Swapping residues in a nanobody against CopZ

An asparagine on a helix of CopZ, a copper chaperone from the Terrabacteria group, stands out at this site because a nanobody loop hydrogen-bonds to it through its backbone. Nearby lie acidic side chains and an exposed strand.

The target sequence is: MKKEISIEGMSCAHCVKHVTEALESLAGVSKVQVSLESKSATIETDGKVSNTDIATAIEEAGYDIVNISDK

The starting nanobody is: QVQLQESGGGLVQAGGSLRLSCTTSGRNFIILRDSWFRQAPGEEREFVGAISVLAGRTYYADSVKGRFTISRDNAKNTFYLQMNSLKTEDTAVYYCAARALSDTGNGVAKVYWGQGTQVTVSS

This is the structural model for those sequences.
Amino acid sequence: MKKEISIEGMSCAHCVKHVTEALESLAGVSKVQVSLESKSATIETDGKVSNTDIATAIEEAGYDIVNISDK
Amino acid sequence: QVQLQESGGGLVQAGGSLRLSCTTSGRNFIILRDSWFRQAPGEEREFVGAISVLAGRTYYADSVKGRFTISRDNAKNTFYLQMNSLKTEDTAVYYCAARALSDTGNGVAKVYWGQGTQVTVSS
Repeated sequence: MKKEISIEGMSCAHCVKHVTEALESLAGVSKVQVSLESKSATIETDGKVSNTDIATAIEEAGYDIVNISDK
Repeated sequence: QVQLQESGGGLVQAGGSLRLSCTTSGRNFIILRDSWFRQAPGEEREFVGAISVLAGRTYYADSVKGRFTISRDNAKNTFYLQMNSLKTEDTAVYYCAARALSDTGNGVAKVYWGQGTQVTVSS
């Protein structure tokens, strides 16, 4: 299961690393790819990761979640 | 749909204190941020402060730092604005707002607004 997450507040490679680490720490998440250009991340999940878990990870890392889409 | 209701507004003398409350209701939403804004007559609505609900971080406009405090009671789905050392320039209609995302499926974060409560600070 693949999800795309739109994020505001990422401005540099350091931000990319933070978001990558936050999402990789979620149980059942793999293949995390973060893009400054698209202001988004994509992940693959086992289907048990909730929108709350994703939003919590992004917001705790210091960035604003805008959208979560299933792909 | 998220709905917000402010309470606690009123008339207070300069130097006094007042506490506003905002209760949120709705199902299947993740509340991301609770905010307070204010608007004085003839002016644009201005940011007062916010709490990032999931991160627990608070943010304040420079004009209110040290005087206003935001807090949240998760059990009551209520957040508060404690206003101390009030000044006449704090006179405004105060609005609460919540930024929320659908708990399930696809979701775009949206901002929902309360109806406003009047705060009047007299000298």

Numbering is sequential along each chain. All structures, and every verdict on whether a swap helps or hurts, are computed rather than measured. Each round starts from the best design so far and is compared with it.

Round 1 makes N106→S in the binder's CDR3, where the asparagine rests against target S69 and hydrogen-bonds to the backbone of D70. Predicted binding goes up, and the swap is kept. Serine holds the bond without the S69 contact, while binder R99 loses its salt bridge to target E59. These contacts do not explain the gain.

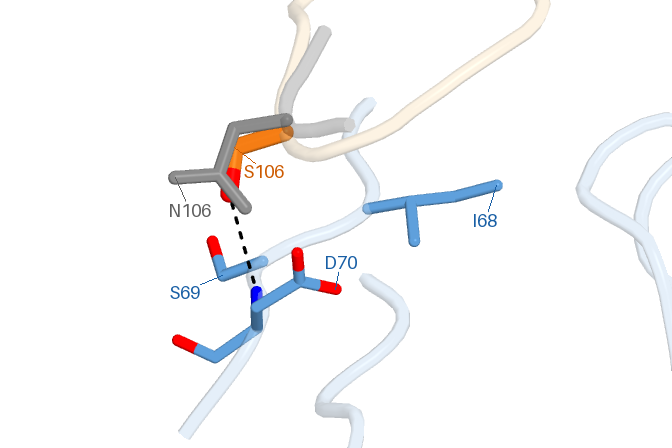
N106→S, with the old side chain gray, the new one orange, and target I68, S69 and D70 blue. Dashes in these pictures mark polar contacts in a single prediction; the text goes by what most predictions agree on, which may be fewer bonds.

Round 2 tries L54→N in CDR2, whose leucine lies against A55, T56 and E59 of the target helix. Think of it as a large downgrade to predicted binding. No reliable pose emerges, possibly because a polar amide covers this patch poorly.

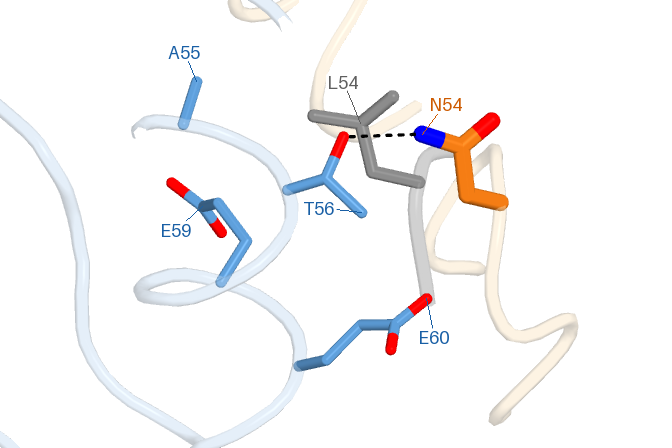
L54→N beside target A55, T56, E59 and E60.

Round 3 makes S102→N in CDR3, where the serine's backbone bonds to the target's asparagine, N51. This is expected to weaken the complex greatly. The binder cannot be placed with confidence, and the loop may lack room for a larger side chain.

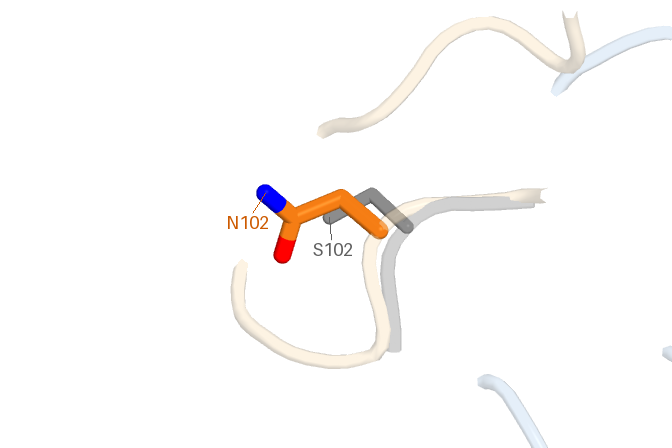
S102→N, with no target residue near enough to draw.

Round 4 combines A109→P/K110→Q. The alanine pairs backbone to backbone with target V66, while the lysine has no lasting contact. Predicted affinity is far lower, and the pose is uncertain. Proline lacks the amide hydrogen used in strand pairing, a plausible cause, though neither swap is tested alone.

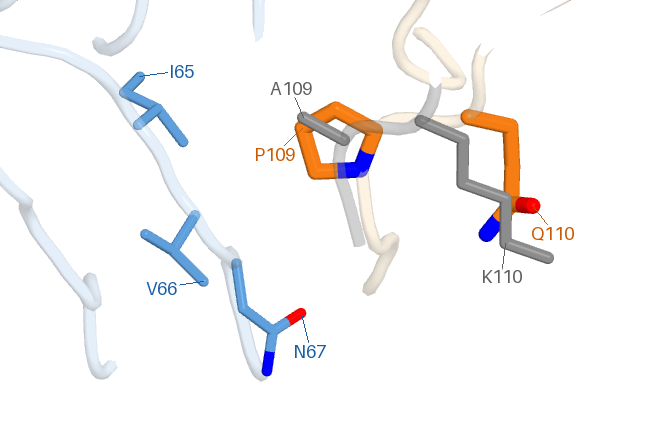
A109→P/K110→Q beside target I65, V66 and N67.

Round 5 brings R57→Y/D103→L. The CDR2 arginine bonds to the backbone of target E60, and the CDR3 aspartate grazes target N51. With these swaps, modelled affinity falls steeply. No dependable pose shows whether losing the arginine's reach or the aspartate's polarity matters more.

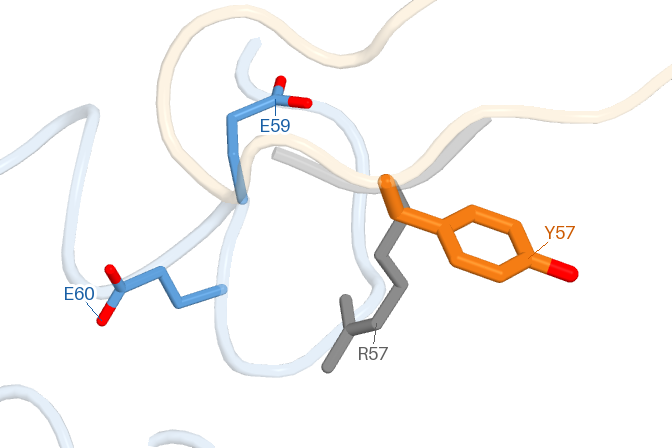
R57→Y laid onto the earlier design's pose, near target E59 and E60.

Round 6 tests S102→N/G107→R, at residues whose backbones bond to target N51 and I68, respectively. If we introduce both, we see much looser predicted binding and no settled pose. S102→N is damaging alone, so the arginine's effect is unknown.

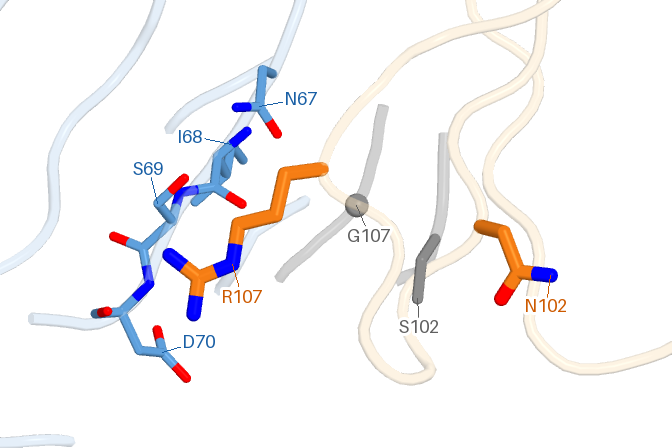
S102→N/G107→R laid onto the earlier design's pose, near target N67 through D70.

Round 7 makes V108→R in CDR3, where valine leans on target N67. Computed binding rises sharply, and the swap is kept. The new residue's backbone hydrogen-bonds to N67. Its positive charge may also suit this acidic target, although no new salt bridge appears.

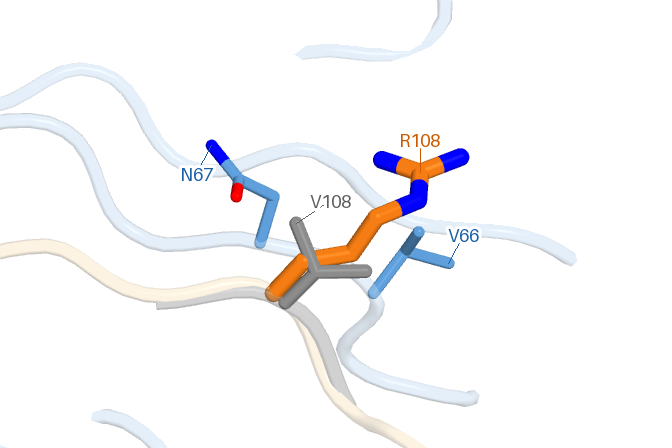
V108→R beside target V66 and N67.

Round 8 tries R99→I, replacing a CDR3 arginine that bonds to the backbone of target I65. Count this as a major downgrade to expected binding. Isoleucine makes no stable contact, though binder R57 gains a bond to the backbone of target E59. The position probably needs a long hydrogen-bond donor.

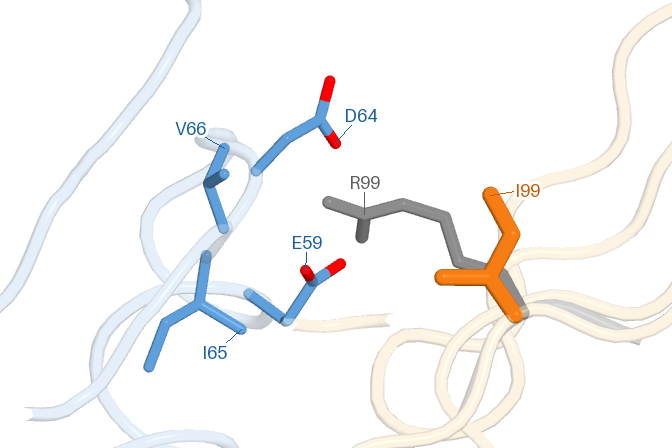
R99→I near target E59, D64, I65 and V66.

Round 9 pairs S102→G/G107→S, again where the binder's backbone meets target N51 and I68. The pair is expected to strengthen the complex, and both swaps carry forward. Both bonds persist, and binder R108 now nestles against target N67. The loop may sit better, but this round alone cannot credit either swap.

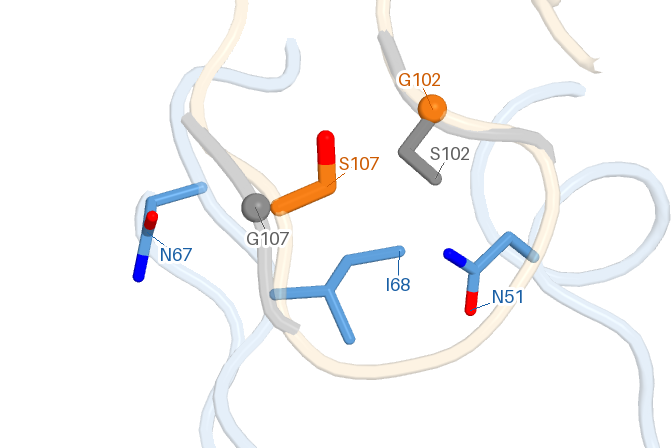
S102→G/G107→S beside target N51, N67 and I68.

Round 10 makes G102→L/S106→G. The glycine's backbone bonds to target N51, and the serine bonds to the backbone of target D70. The variant's computed affinity is much lower. Leucine finds no steady partner, binder G106 takes over the pairing with target I68 from S107, and binder D103 bonds to target N51 as G105 lets go. The loop appears to slip along the strand, and either swap could be responsible.

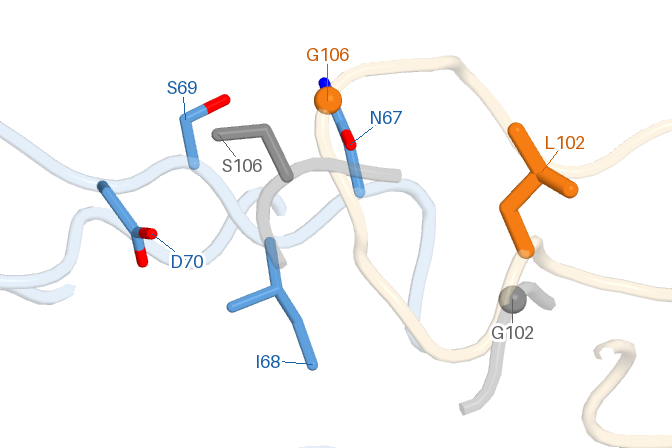
G102→L/S106→G beside target N67 through D70.

Round 11 tests G105→T/R108→E. The glycine's backbone bonds to target N51, and the arginine rests on target N67. Predicted affinity drops sharply, leaving no trustworthy pose. Threonine may strain the turn, and glutamate may be repelled by the acidic surface.

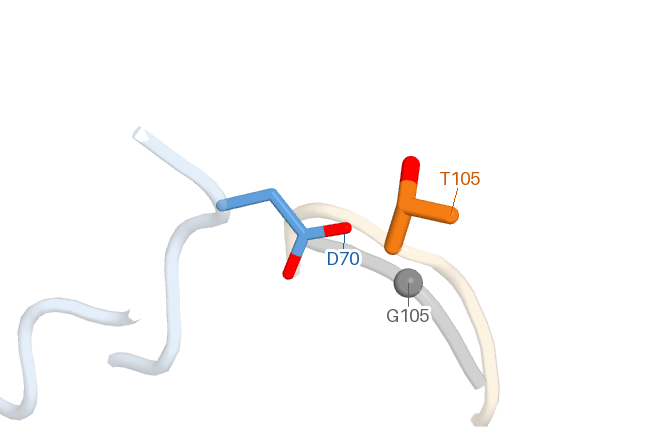
G105→T near target D70.

Round 12 makes S107→G alone, at a residue that pairs with the backbone of target I68. What we see is far looser modelled binding. The pairing survives, but binder R108 no longer lies against target N67. This points to serine as the useful swap of round 9, perhaps because it steadies the strand better than flexible glycine.

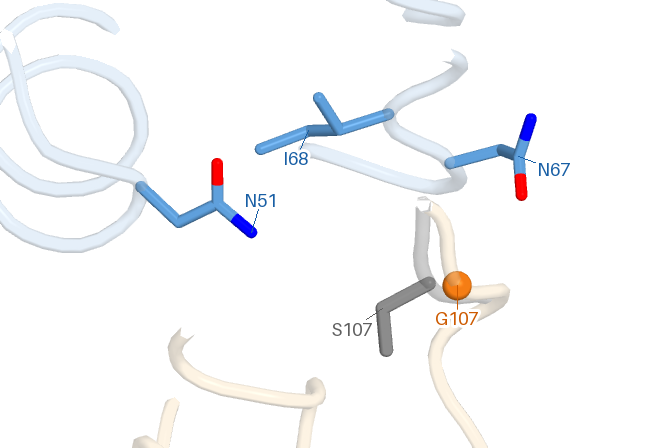
S107→G beside target N51, N67 and I68.

Round 13 combines S52→D/S107→G. Binder S52, in CDR2, only brushes target E59, while S107 pairs with target I68. Predicted binding goes far down. The aspartate puts a negative charge near E59, and binder G102, S106 and R108 lose their contacts with target N51, D70 and N67. Repulsion may contribute, but S107→G already causes a large loss alone.

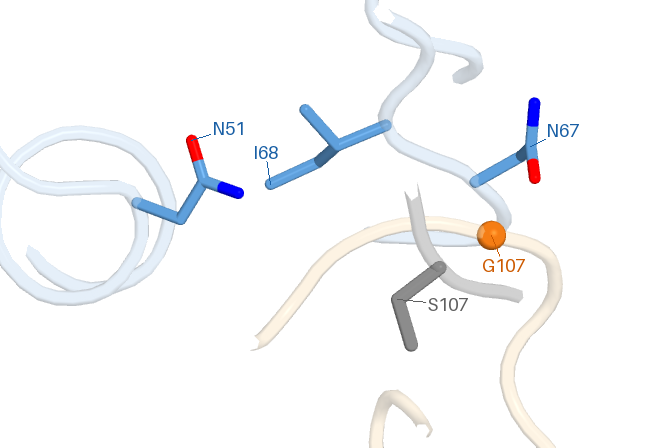
S107→G in the double swap, near target N51, N67 and I68.

Round 14 brings R99→Y/T104→D. The arginine bonds to the backbone of target I65, and the threonine skims target N51. Think of the pair as a severe downgrade to modelled binding. The pose is unresolved. Losing the arginine's bond would fit round 8, though the added negative charge may also hurt.

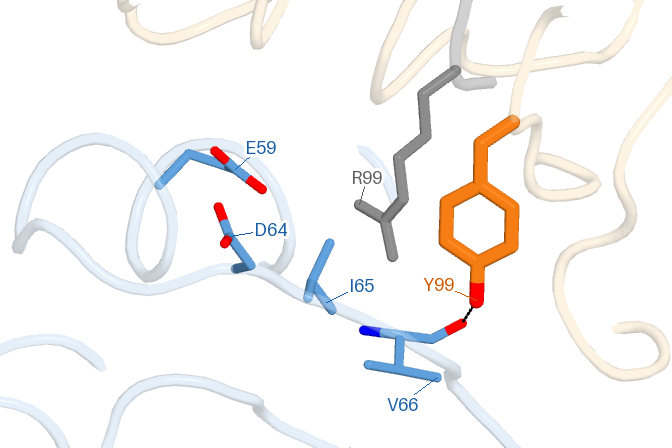
R99→Y near target E59, D64, I65 and V66.

Round 15 tries L32→R/G105→Y. The CDR1 leucine presses on target I65, and the glycine's backbone bonds to target N51. The complex is expected to be much weaker, and no convincing pose forms. Either charge at a hydrophobic contact or bulk in the turn could explain it.

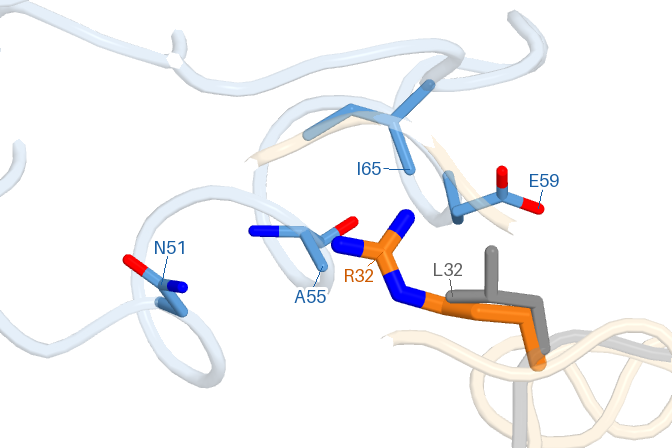
L32→R laid onto the earlier design's pose, near target N51, A55, E59 and I65.

Round 16 makes G105→Q, changing only that glycine beside target N51. Predicted affinity is far lower, with no clear placement of the binder. The turn likely needs glycine's small size or backbone freedom, which also fits the threonine and tyrosine variants.

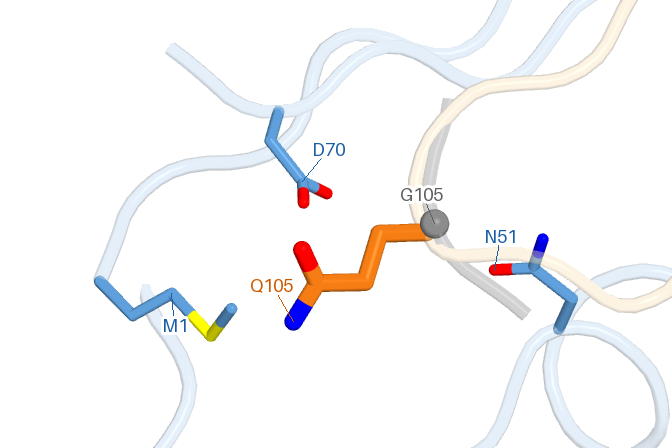
G105→Q near target M1, N51 and D70.

Round 17 tests L54→S, at the leucine covering target A55, T56 and E59. Here computed affinity declines. Serine touches target E60 instead, and binder L32 picks up target E59. The loss is milder than with asparagine, but both suggest that this helix face prefers a nonpolar partner.

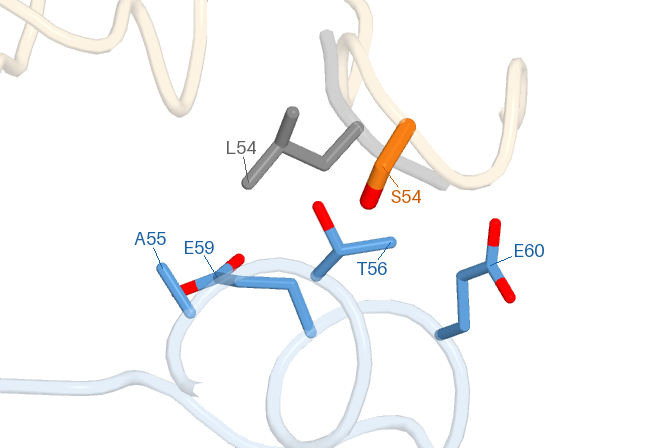
L54→S beside target A55, T56, E59 and E60.

Round 18 pairs G105→T/R108→I, at the residues meeting target N51 and N67. If we introduce them, predicted binding becomes much looser and the pose doubtful. Losing the glycine may be enough, so isoleucine's share is unknown.

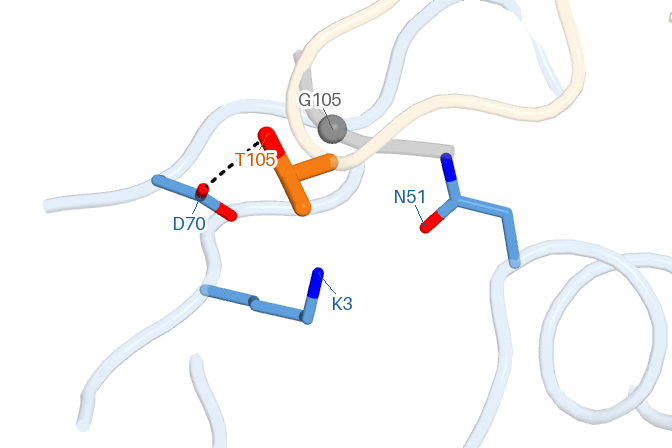
G105→T near target K3, N51 and D70.

The best design overall carries S102→G/N106→S/G107→S/V108→R and is predicted to bind far better than the start. Its sequence is: QVQLQESGGGLVQAGGSLRLSCTTSGRNFIILRDSWFRQAPGEEREFVGAISVLAGRTYYADSVKGRFTISRDNAKNTFYLQMNSLKTEDTAVYYCAARALGDTGSSRAKVYWGQGTQVTVSS

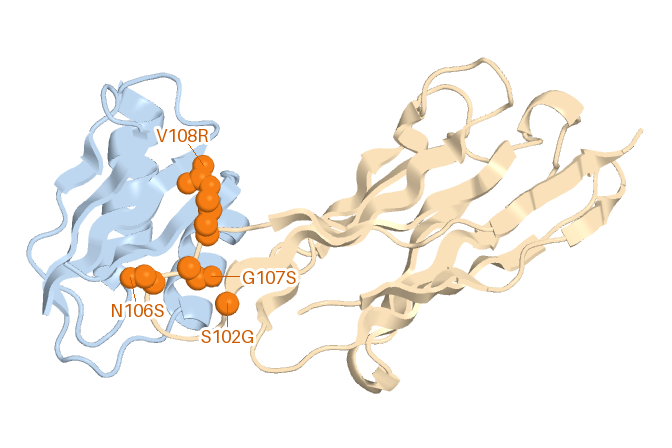
The whole final complex, with the target pale blue, the binder pale orange and the side chains that differ from the start as orange spheres.

Against CopZ, the predictions favor a CDR3 that binds largely through its backbone: binder positions 107 and 109 pair with target I68 and V66, while 102 and 105 hold target N51. In that loop they favor a small residue at 102, glycine at 105, serines at 106 and 107, arginine at 108, and an arginine at 99 to reach the backbone of target I65. Binder L54 supplies nonpolar cover for the helix. The modelled interface also keeps packing by binder I30, L32, L101 and A109, a salt bridge from binder R33 to target D64, and a bond from binder R57 to the backbone of target E59, though none of these is tested alone.

In the binder, the predictions disfavor polar residues at 54, larger side chains at 102 or 105, glycine at 107 and loss of R99. Proline at 109 and added negative charge also look unfavorable, but that evidence comes only from combined swaps.